User: The target is a probable Fe(2+)-trafficking protein from Myxococcota.

Target sequence: MSERLVKCIKLGREAPGMDRPPFKGELGQRLYDNVSKEAWRQWLEHSKMLINEYRLDMTHPAHQKTWFAECEKYFFGEGSEVPKEFKPVGEGGEDQK

Starting binder: SPMLNMAKFFTAIGAPPSLFQDISKLYYRRKGLLKNISDKDYDKAMDKAMKTGSLIKAAKLIEEFVERNLRQ

Co-folded model of the target and the binder:
Amino acid sequence: MSERLVKCIKLGREAPGMDRPPFKGELGQRLYDNVSKEAWRQWLEHSKMLINEYRLDMTHPAHQKTWFAECEKYFFGEGSEVPKEFKPVGEGGEDQK
Amino acid sequence: SPMLNMAKFFTAIGAPPSLFQDISKLYYRRKGLLKNISDKDYDKAMDKAMKTGSLIKAAKLIEEFVERNLRQ
Repeated sequence: MSERLVKCIKLGREAPGMDRPPFKGELGQRLYDNVSKEAWRQWLEHSKMLINEYRLDMTHPAHQKTWFAECEKYFFGEGSEVPKEFKPVGEGGEDQK
Repeated sequence: SPMLNMAKFFTAIGAPPSLFQDISKLYYRRKGLLKNISDKDYDKAMDKAMKTGSLIKAAKLIEEFVERNLRQ
């Protein structure tokens, strides 16, 4: 089967994209559009280190929120100074809304 | 249930089974709940639990295993 290629923001090159968004919502769709299978796997391995270093307890919703925030920073650098107009929802810079 | 909340989270993010296994073991180790359970016995219990094909079911089974070893 042909593979859908994405311009992977993490690898800096085209690579096979994920089969579907990893989760629902704006962040999941953004990952689907911009992150390859390989980069996603790299993040999952990296996140084990974050869970250990930050002593996250993944049974607690607040720590799960931290995991999502770190995911967004890992791929997109949350504090982007450039406009995020490529986001379809009109939220602009995440830091403003 | 803590393990159920964690299983729901990893299910929602489409995590590979190995990520759930690794983080679950870390969770129990941090709580001191594996002191009297050998790694061999824990790993065997987790492998059996993961054969259900569902992180939710696996979470219930491993939680029951750990609780039984605390009450015995």

Reply: Every structure and binding outcome discussed here is a computational prediction, not a measurement.

User: Is M6L in the binder tolerated without loss of affinity?

Reply: No, predicted affinity falls, so the starting design stays. Like methionine, leucine at this first-helix position rests against target M58 and T59. Elsewhere, however, binder N5 loses target T59, and binder I13 loses target F23 and F68. The branched side chain may shift how the helix sits.

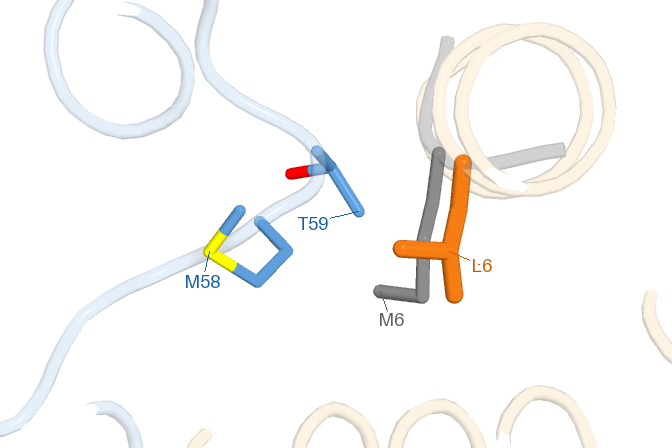
M6L beside target M58 and T59, with the old side chain gray, the new one orange and target residues blue. In every panel, a dashed line is a polar contact in that particular model; the text goes by what most predictions agree on, which may be fewer bonds.

User: Imagine a candidate that differs only by G14N. How would its affinity compare?

Reply: Its predicted affinity is higher, making it the best design so far. The loop glycine only grazes target P22, whereas asparagine forms a hydrogen bond to that residue's backbone. This plausibly fastens the loop following the binder's first helix. G14N is carried forward.

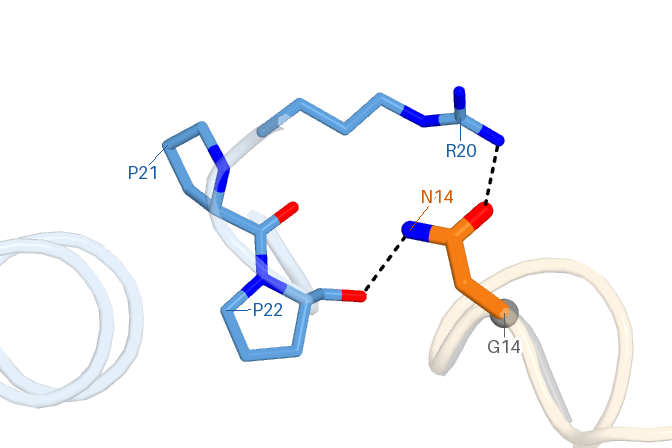
G14N with target R20, P21 and P22.

User: Is P2A/F9Y/I13Q/L26H harmful or helpful to the complex?

Reply: Very harmful in the prediction, which finds no reliable binding arrangement. Previously, binder P2 meets target T59, binder L26 brushes target I51 and N52, and binder F9 and I13 share target W67 and F68. Adding polar groups against those aromatic rings may be costly, but no single replacement can be blamed.

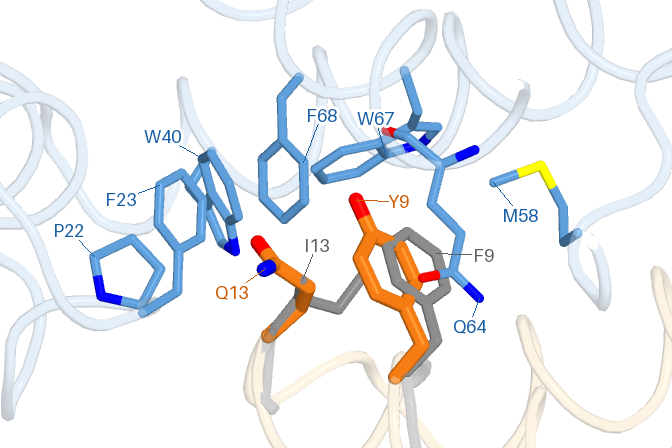
I13Q and F9Y overlaid on the earlier pose, near target F23, M58, W67 and F68.

User: Does affinity hold up with F10T/I13K/P16A/R30Q?

Reply: No, predicted affinity drops sharply, and the binder's placement becomes uncertain. In the best design so far, binder F10, I13 and P16 cover nonpolar target residues, including M58, F23 and L44 respectively. Binder R30 hydrogen-bonds to the target backbone at I51, N52 and L56. Burying lysine's charge or shortening arginine's reach could each contribute.

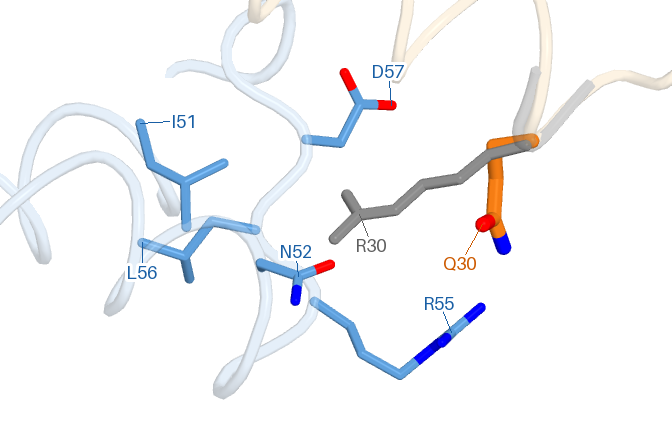
R30Q overlaid on the earlier pose, with target I51, N52, R55 and L56.

User: Suppose the only replacement is F9D. How does affinity compare?

Reply: It is predicted to be much lower. Binder F9, on the first helix, nestles among target M58, Q64, W67 and F68. Aspartate keeps only Q64, gaining a hydrogen bond there that probably cannot repay the lost nonpolar packing. Binder I13 also loses target W67, binder I23 loses target K48, and binder R30 loses its bond to target N52.

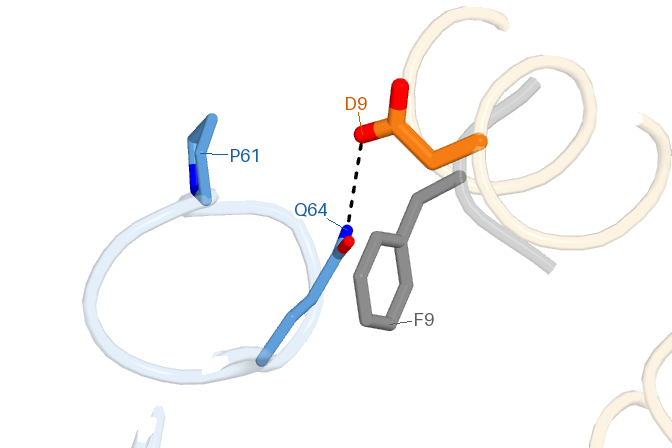
F9D with target P61 and Q64, the old binder superimposed on the new pose.

User: Does L61K help or harm the complex?

Reply: Neither; it is roughly neutral in the prediction and is not adopted. Neither leucine nor lysine at this fourth-helix position makes lasting contact with the target, which fits the indifference to a new charge.

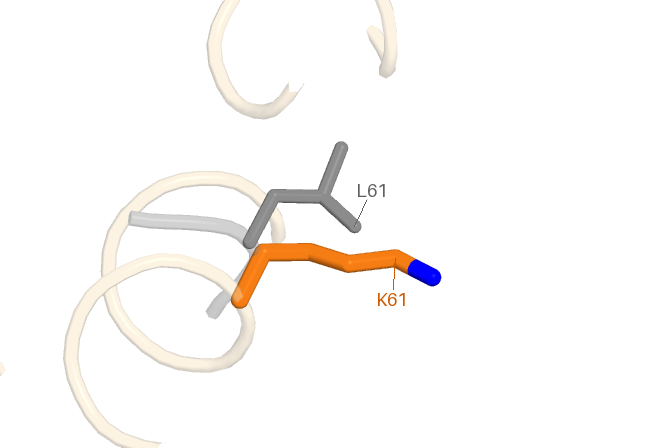
L61K, with no target residue near enough to draw.

User: Is F9L/F10E/Y27F/R30K tolerated?

Reply: No, much of the predicted affinity is lost, and no dependable pose emerges. Beforehand, binder F9 and F10 both touch target M58, binder Y27 lies against target D57 and T59, and binder R30 bonds to the target backbone. A charge beside the methionine, a smaller nonpolar anchor and lysine's more limited hydrogen bonding are all possible causes.

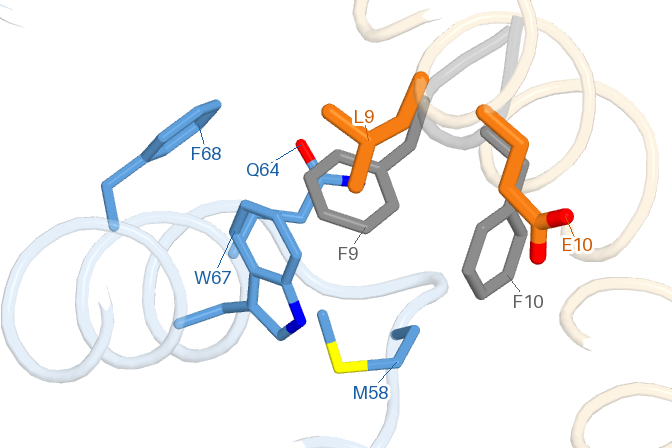
F9L and F10E placed on the earlier pose, with target M58, Q64, W67 and F68.

User: Picture the best design so far with just K31H. Where would its affinity stand?

Reply: Predicted affinity is comparable, and K31 stays. Both lysine and histidine at this second-helix position only skim target D57. The lysine shows no steady salt bridge to it, so there is probably little to lose by giving up the charge.

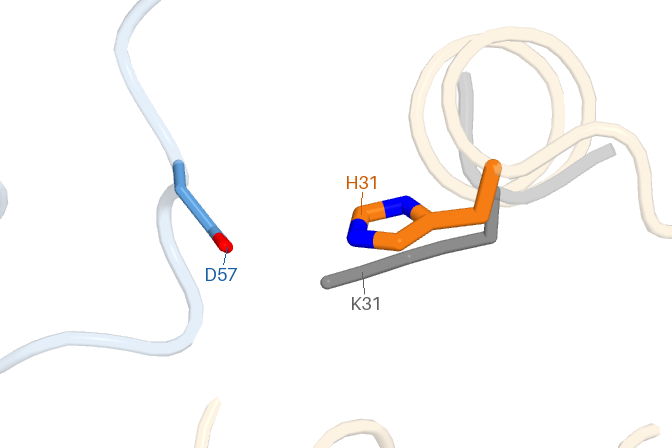
K31H beside target D57.

User: Is I13M helpful or harmful?

Reply: Strongly harmful, according to the prediction. Binder I13, at the end of the first helix, fits against target F23, W67 and F68. Methionine retains only W67 of these, although its backbone gains a hydrogen bond to target W40. Binder R30 also loses its bond to target N52. Both side chains are nonpolar, so isoleucine's compact, branched shape seems to matter.

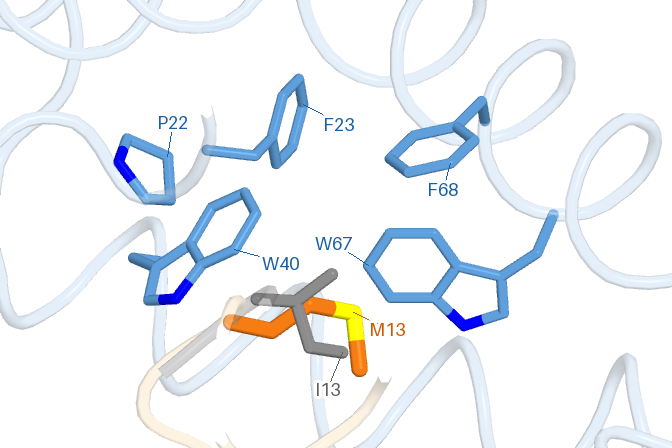
I13M among target P22, F23, W40, W67 and F68.

User: Can the binder take F9V without losing affinity?

Reply: No, the predicted loss is large, and the candidate cannot be placed with confidence. Valine is nonpolar but probably too short to fill the space that the phenylalanine ring occupies between target M58, Q64, W67 and F68.

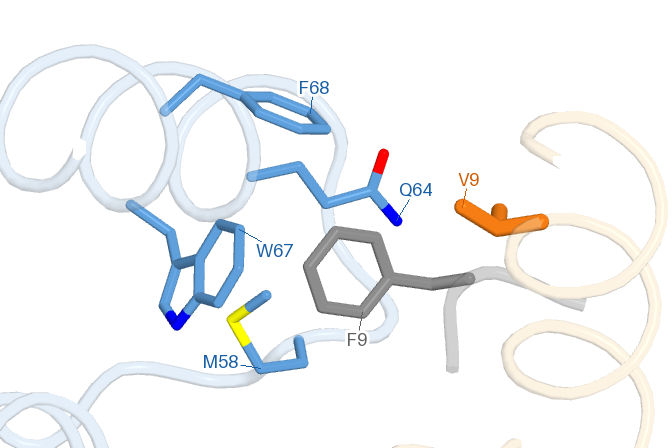
F9V with target M58, Q64, W67 and F68.

User: How would a version carrying N5Y/I13D/P16W/L19I compare?

Reply: Its expected affinity is far lower, with no trustworthy pose. Before the change, binder N5 hydrogen-bonds to the backbone of target T59, binder I13 sits among the target's aromatic rings, and binder P16 and L19 share target L44. Aspartate may suit those rings poorly, and the larger tyrosine and tryptophan may crowd their sites, but the effects cannot be separated.

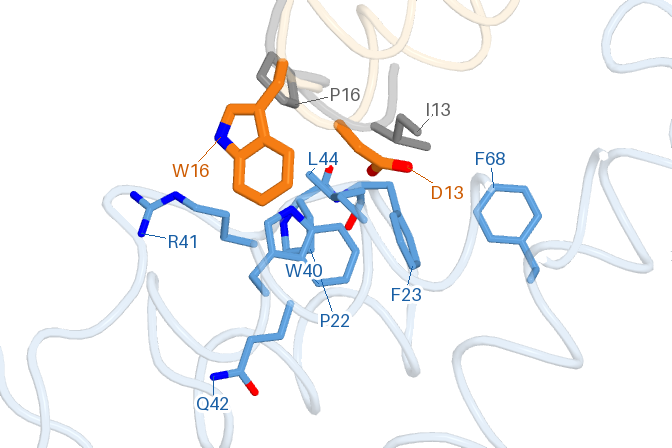
I13D and P16W overlaid on the earlier pose, near target F23, W40, L44 and F68.

User: Does F9N harm or help the complex?

Reply: It is predicted to harm it badly, leaving the binding geometry unresolved. Asparagine is small and polar, an unlikely substitute for a ring against target M58, W67 and F68. Since it is uncharged, the F9D result probably reflects more than charge alone.

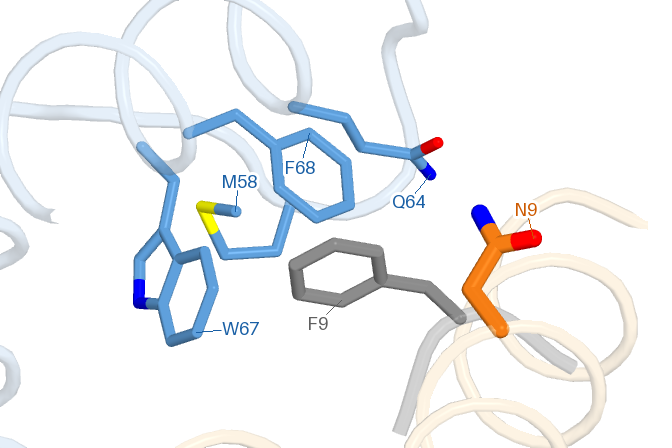
F9N set onto the earlier pose, with target M58, Q64, W67 and F68.

User: Is affinity preserved with N5S/F10Q/A12R/I13V?

Reply: No, computed affinity falls steeply. Binder S5 keeps the contacts with target T59 and adds a hydrogen bond to target Q64, binder R12 reaches target F68, and binder V13 keeps isoleucine's aromatic partners. However, binder Q10 gives up target M58, and binder I23 loses target K48. Reduced nonpolar packing may outweigh the gains, though no replacement is isolated.

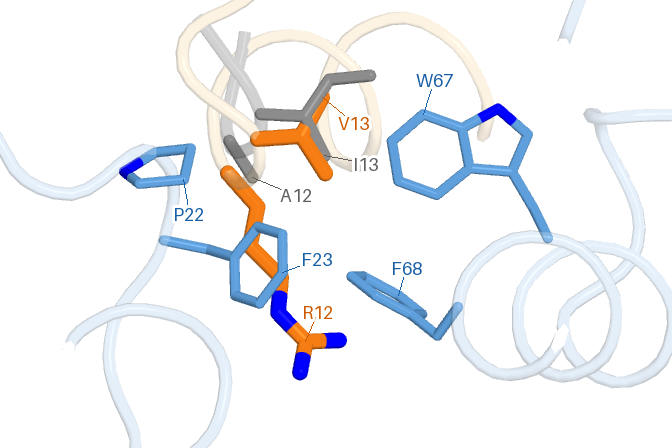
I13V and A12R with target P22, F23, W67 and F68.

User: Imagine F9L/F10W/A12L/P16N instead. How does its affinity compare?

Reply: It is modelled as far lower. Binder L9 keeps target Q64 and F68 but loses M58 and W67, both of which binder W10 touches. Binder L12, like alanine, hardly reaches target P22 and F23, and binder N16 has only a glancing contact with target L44, where proline sits snugly. In this combination, dividing phenylalanine's partners between neighbors appears insufficient.

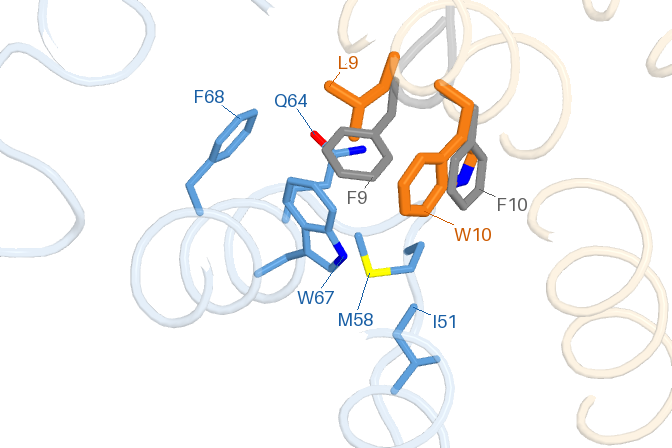
F9L and F10W with target I51, M58, Q64, W67 and F68.

User: Is F9M good or bad for the complex?

Reply: Bad in the prediction, though less severely than the other replacements of F9. Methionine preserves the contacts with target M58, Q64, W67 and F68. Its long nonpolar chain plausibly spans the site, while lacking the broad, rigid face that a ring offers to aromatic neighbors.

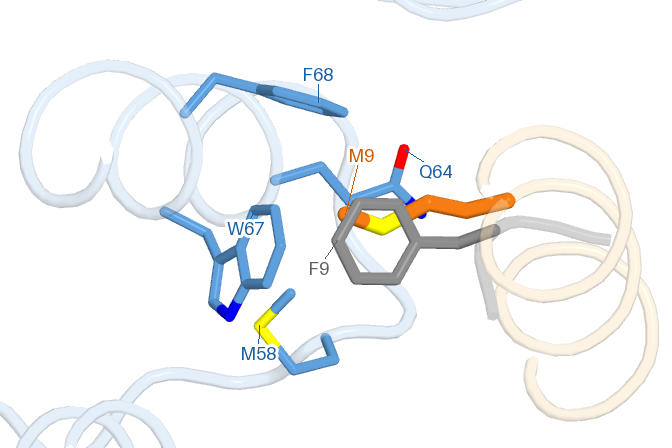
F9M against target M58, Q64, W67 and F68.

User: Is F10K/L26H/Y27F/K31E tolerated without loss of affinity?

Reply: No, predicted binding is much weaker, and the new contacts cannot be read reliably. The candidate puts a charge where binder F10 meets target M58 and removes the hydroxyl of binder Y27 beside target D57 and T59. It also places histidine near target I51 and an acid near target D57. Lost packing and charge repulsion are both plausible.

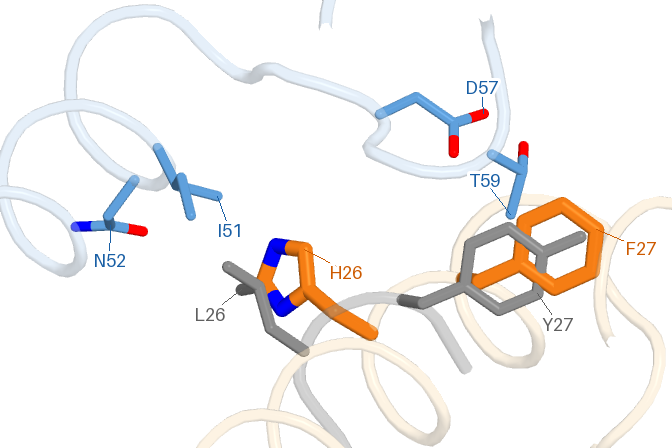
Y27F and L26H with target I51, N52, D57 and T59.

User: With F9G as the only difference, how would affinity compare?

Reply: It is predicted to be far lower, without a settled pose. Glycine removes the side chain that reaches target M58, Q64, W67 and F68, and its flexibility may also loosen the binder's first helix.

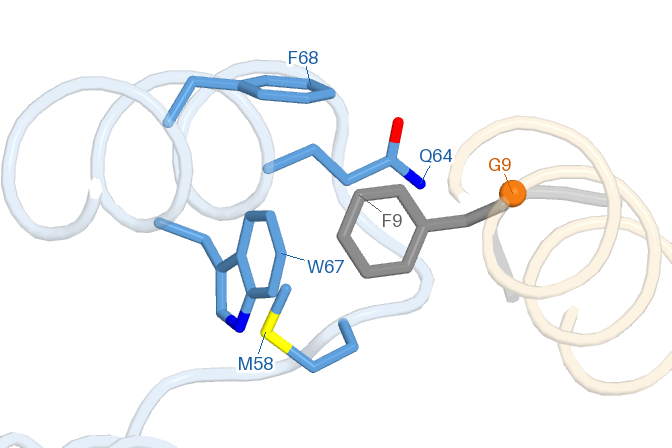
F9G superimposed on the earlier pose, with target M58, Q64, W67 and F68.

User: Is A12K harmful or helpful?

Reply: Neither; predicted binding is about the same, so A12 stays. Alanine lightly touches target P22 and F23, and lysine adds only a faint contact with target F68. This position seems to lie on the rim, where a charge can remain in water.

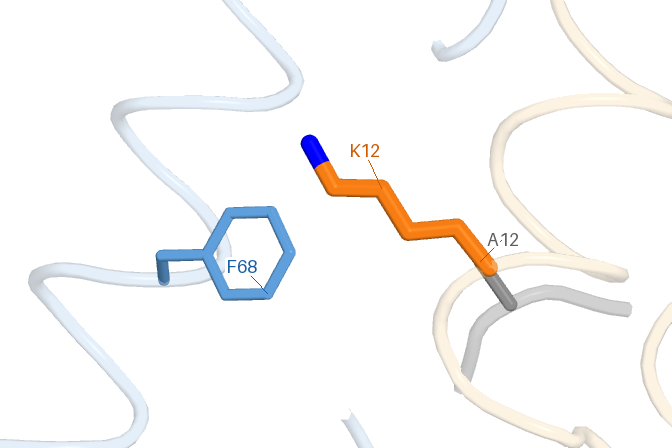
A12K beside target F68.

User: Does the binder tolerate P17G/S24A/K40E/L61K?

Reply: Yes, and predicted affinity even improves, so these replacements are all kept. Binder positions 17 and 24 lie in the second helix, 40 in the third and 61 in the fourth. None steadily touches the target before or after, so the contacts do not explain the gain. L61K alone is roughly neutral, which points to the others or to the combination.

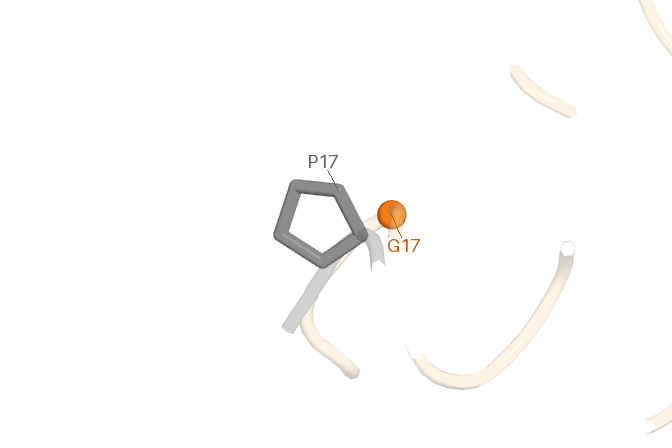
P17G, with no target residue close enough to show.

User: Which design is best overall, and what does this target want from a binder?

Reply: The best carries G14N/P17G/S24A/K40E/L61K. It is predicted to bind far better than the starting design, with a confidently modelled interface.

Final binder: SPMLNMAKFFTAINAPGSLFQDIAKLYYRRKGLLKNISDEDYDKAMDKAMKTGSLIKAAKKIEEFVERNLRQ

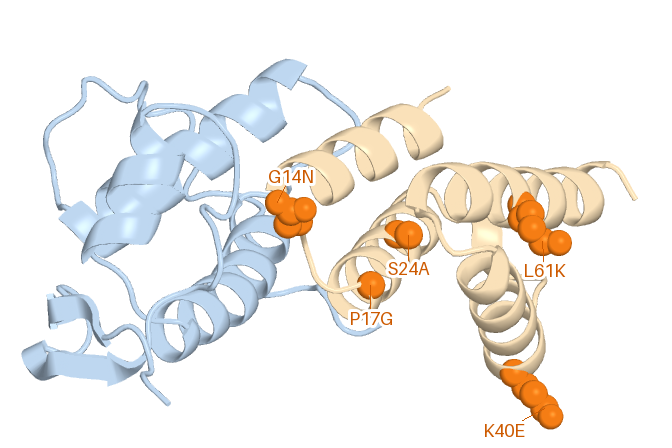
The final complex, with the target pale blue, the binder pale orange and side chains that differ from the start as orange spheres.

The predictions favor a closely fitted nonpolar center: phenylalanine at binder position 9 against target M58, Q64, W67 and F68, and isoleucine at binder position 13 against target F23, W67 and F68. They also prefer methionine to leucine at binder position 6, and asparagine to glycine at 14, where it bonds to the backbone of target P22.

Around this center, nonpolar binder F10 and I23 cover target M58, binder P16 and L19 cover target L44, and binder P2, N5 and Y27 meet target T59. Acidic binder D22 forms a salt bridge with target K48, while binder R30 bonds to the backbone of target I51 and L56 despite the like charge of target R55 nearby. None of these binder residues is replaced alone, so their individual importance is less certain.

The predictions argue against small or polar residues at binder position 9, and against assuming that one nonpolar side chain can stand in for another at 6, 9 or 13. Polar or charged residues at 10 and 13 also look risky, though that evidence comes from combined replacements. Binder positions 12, 31 and 61, at or beyond the rim, appear more forgiving.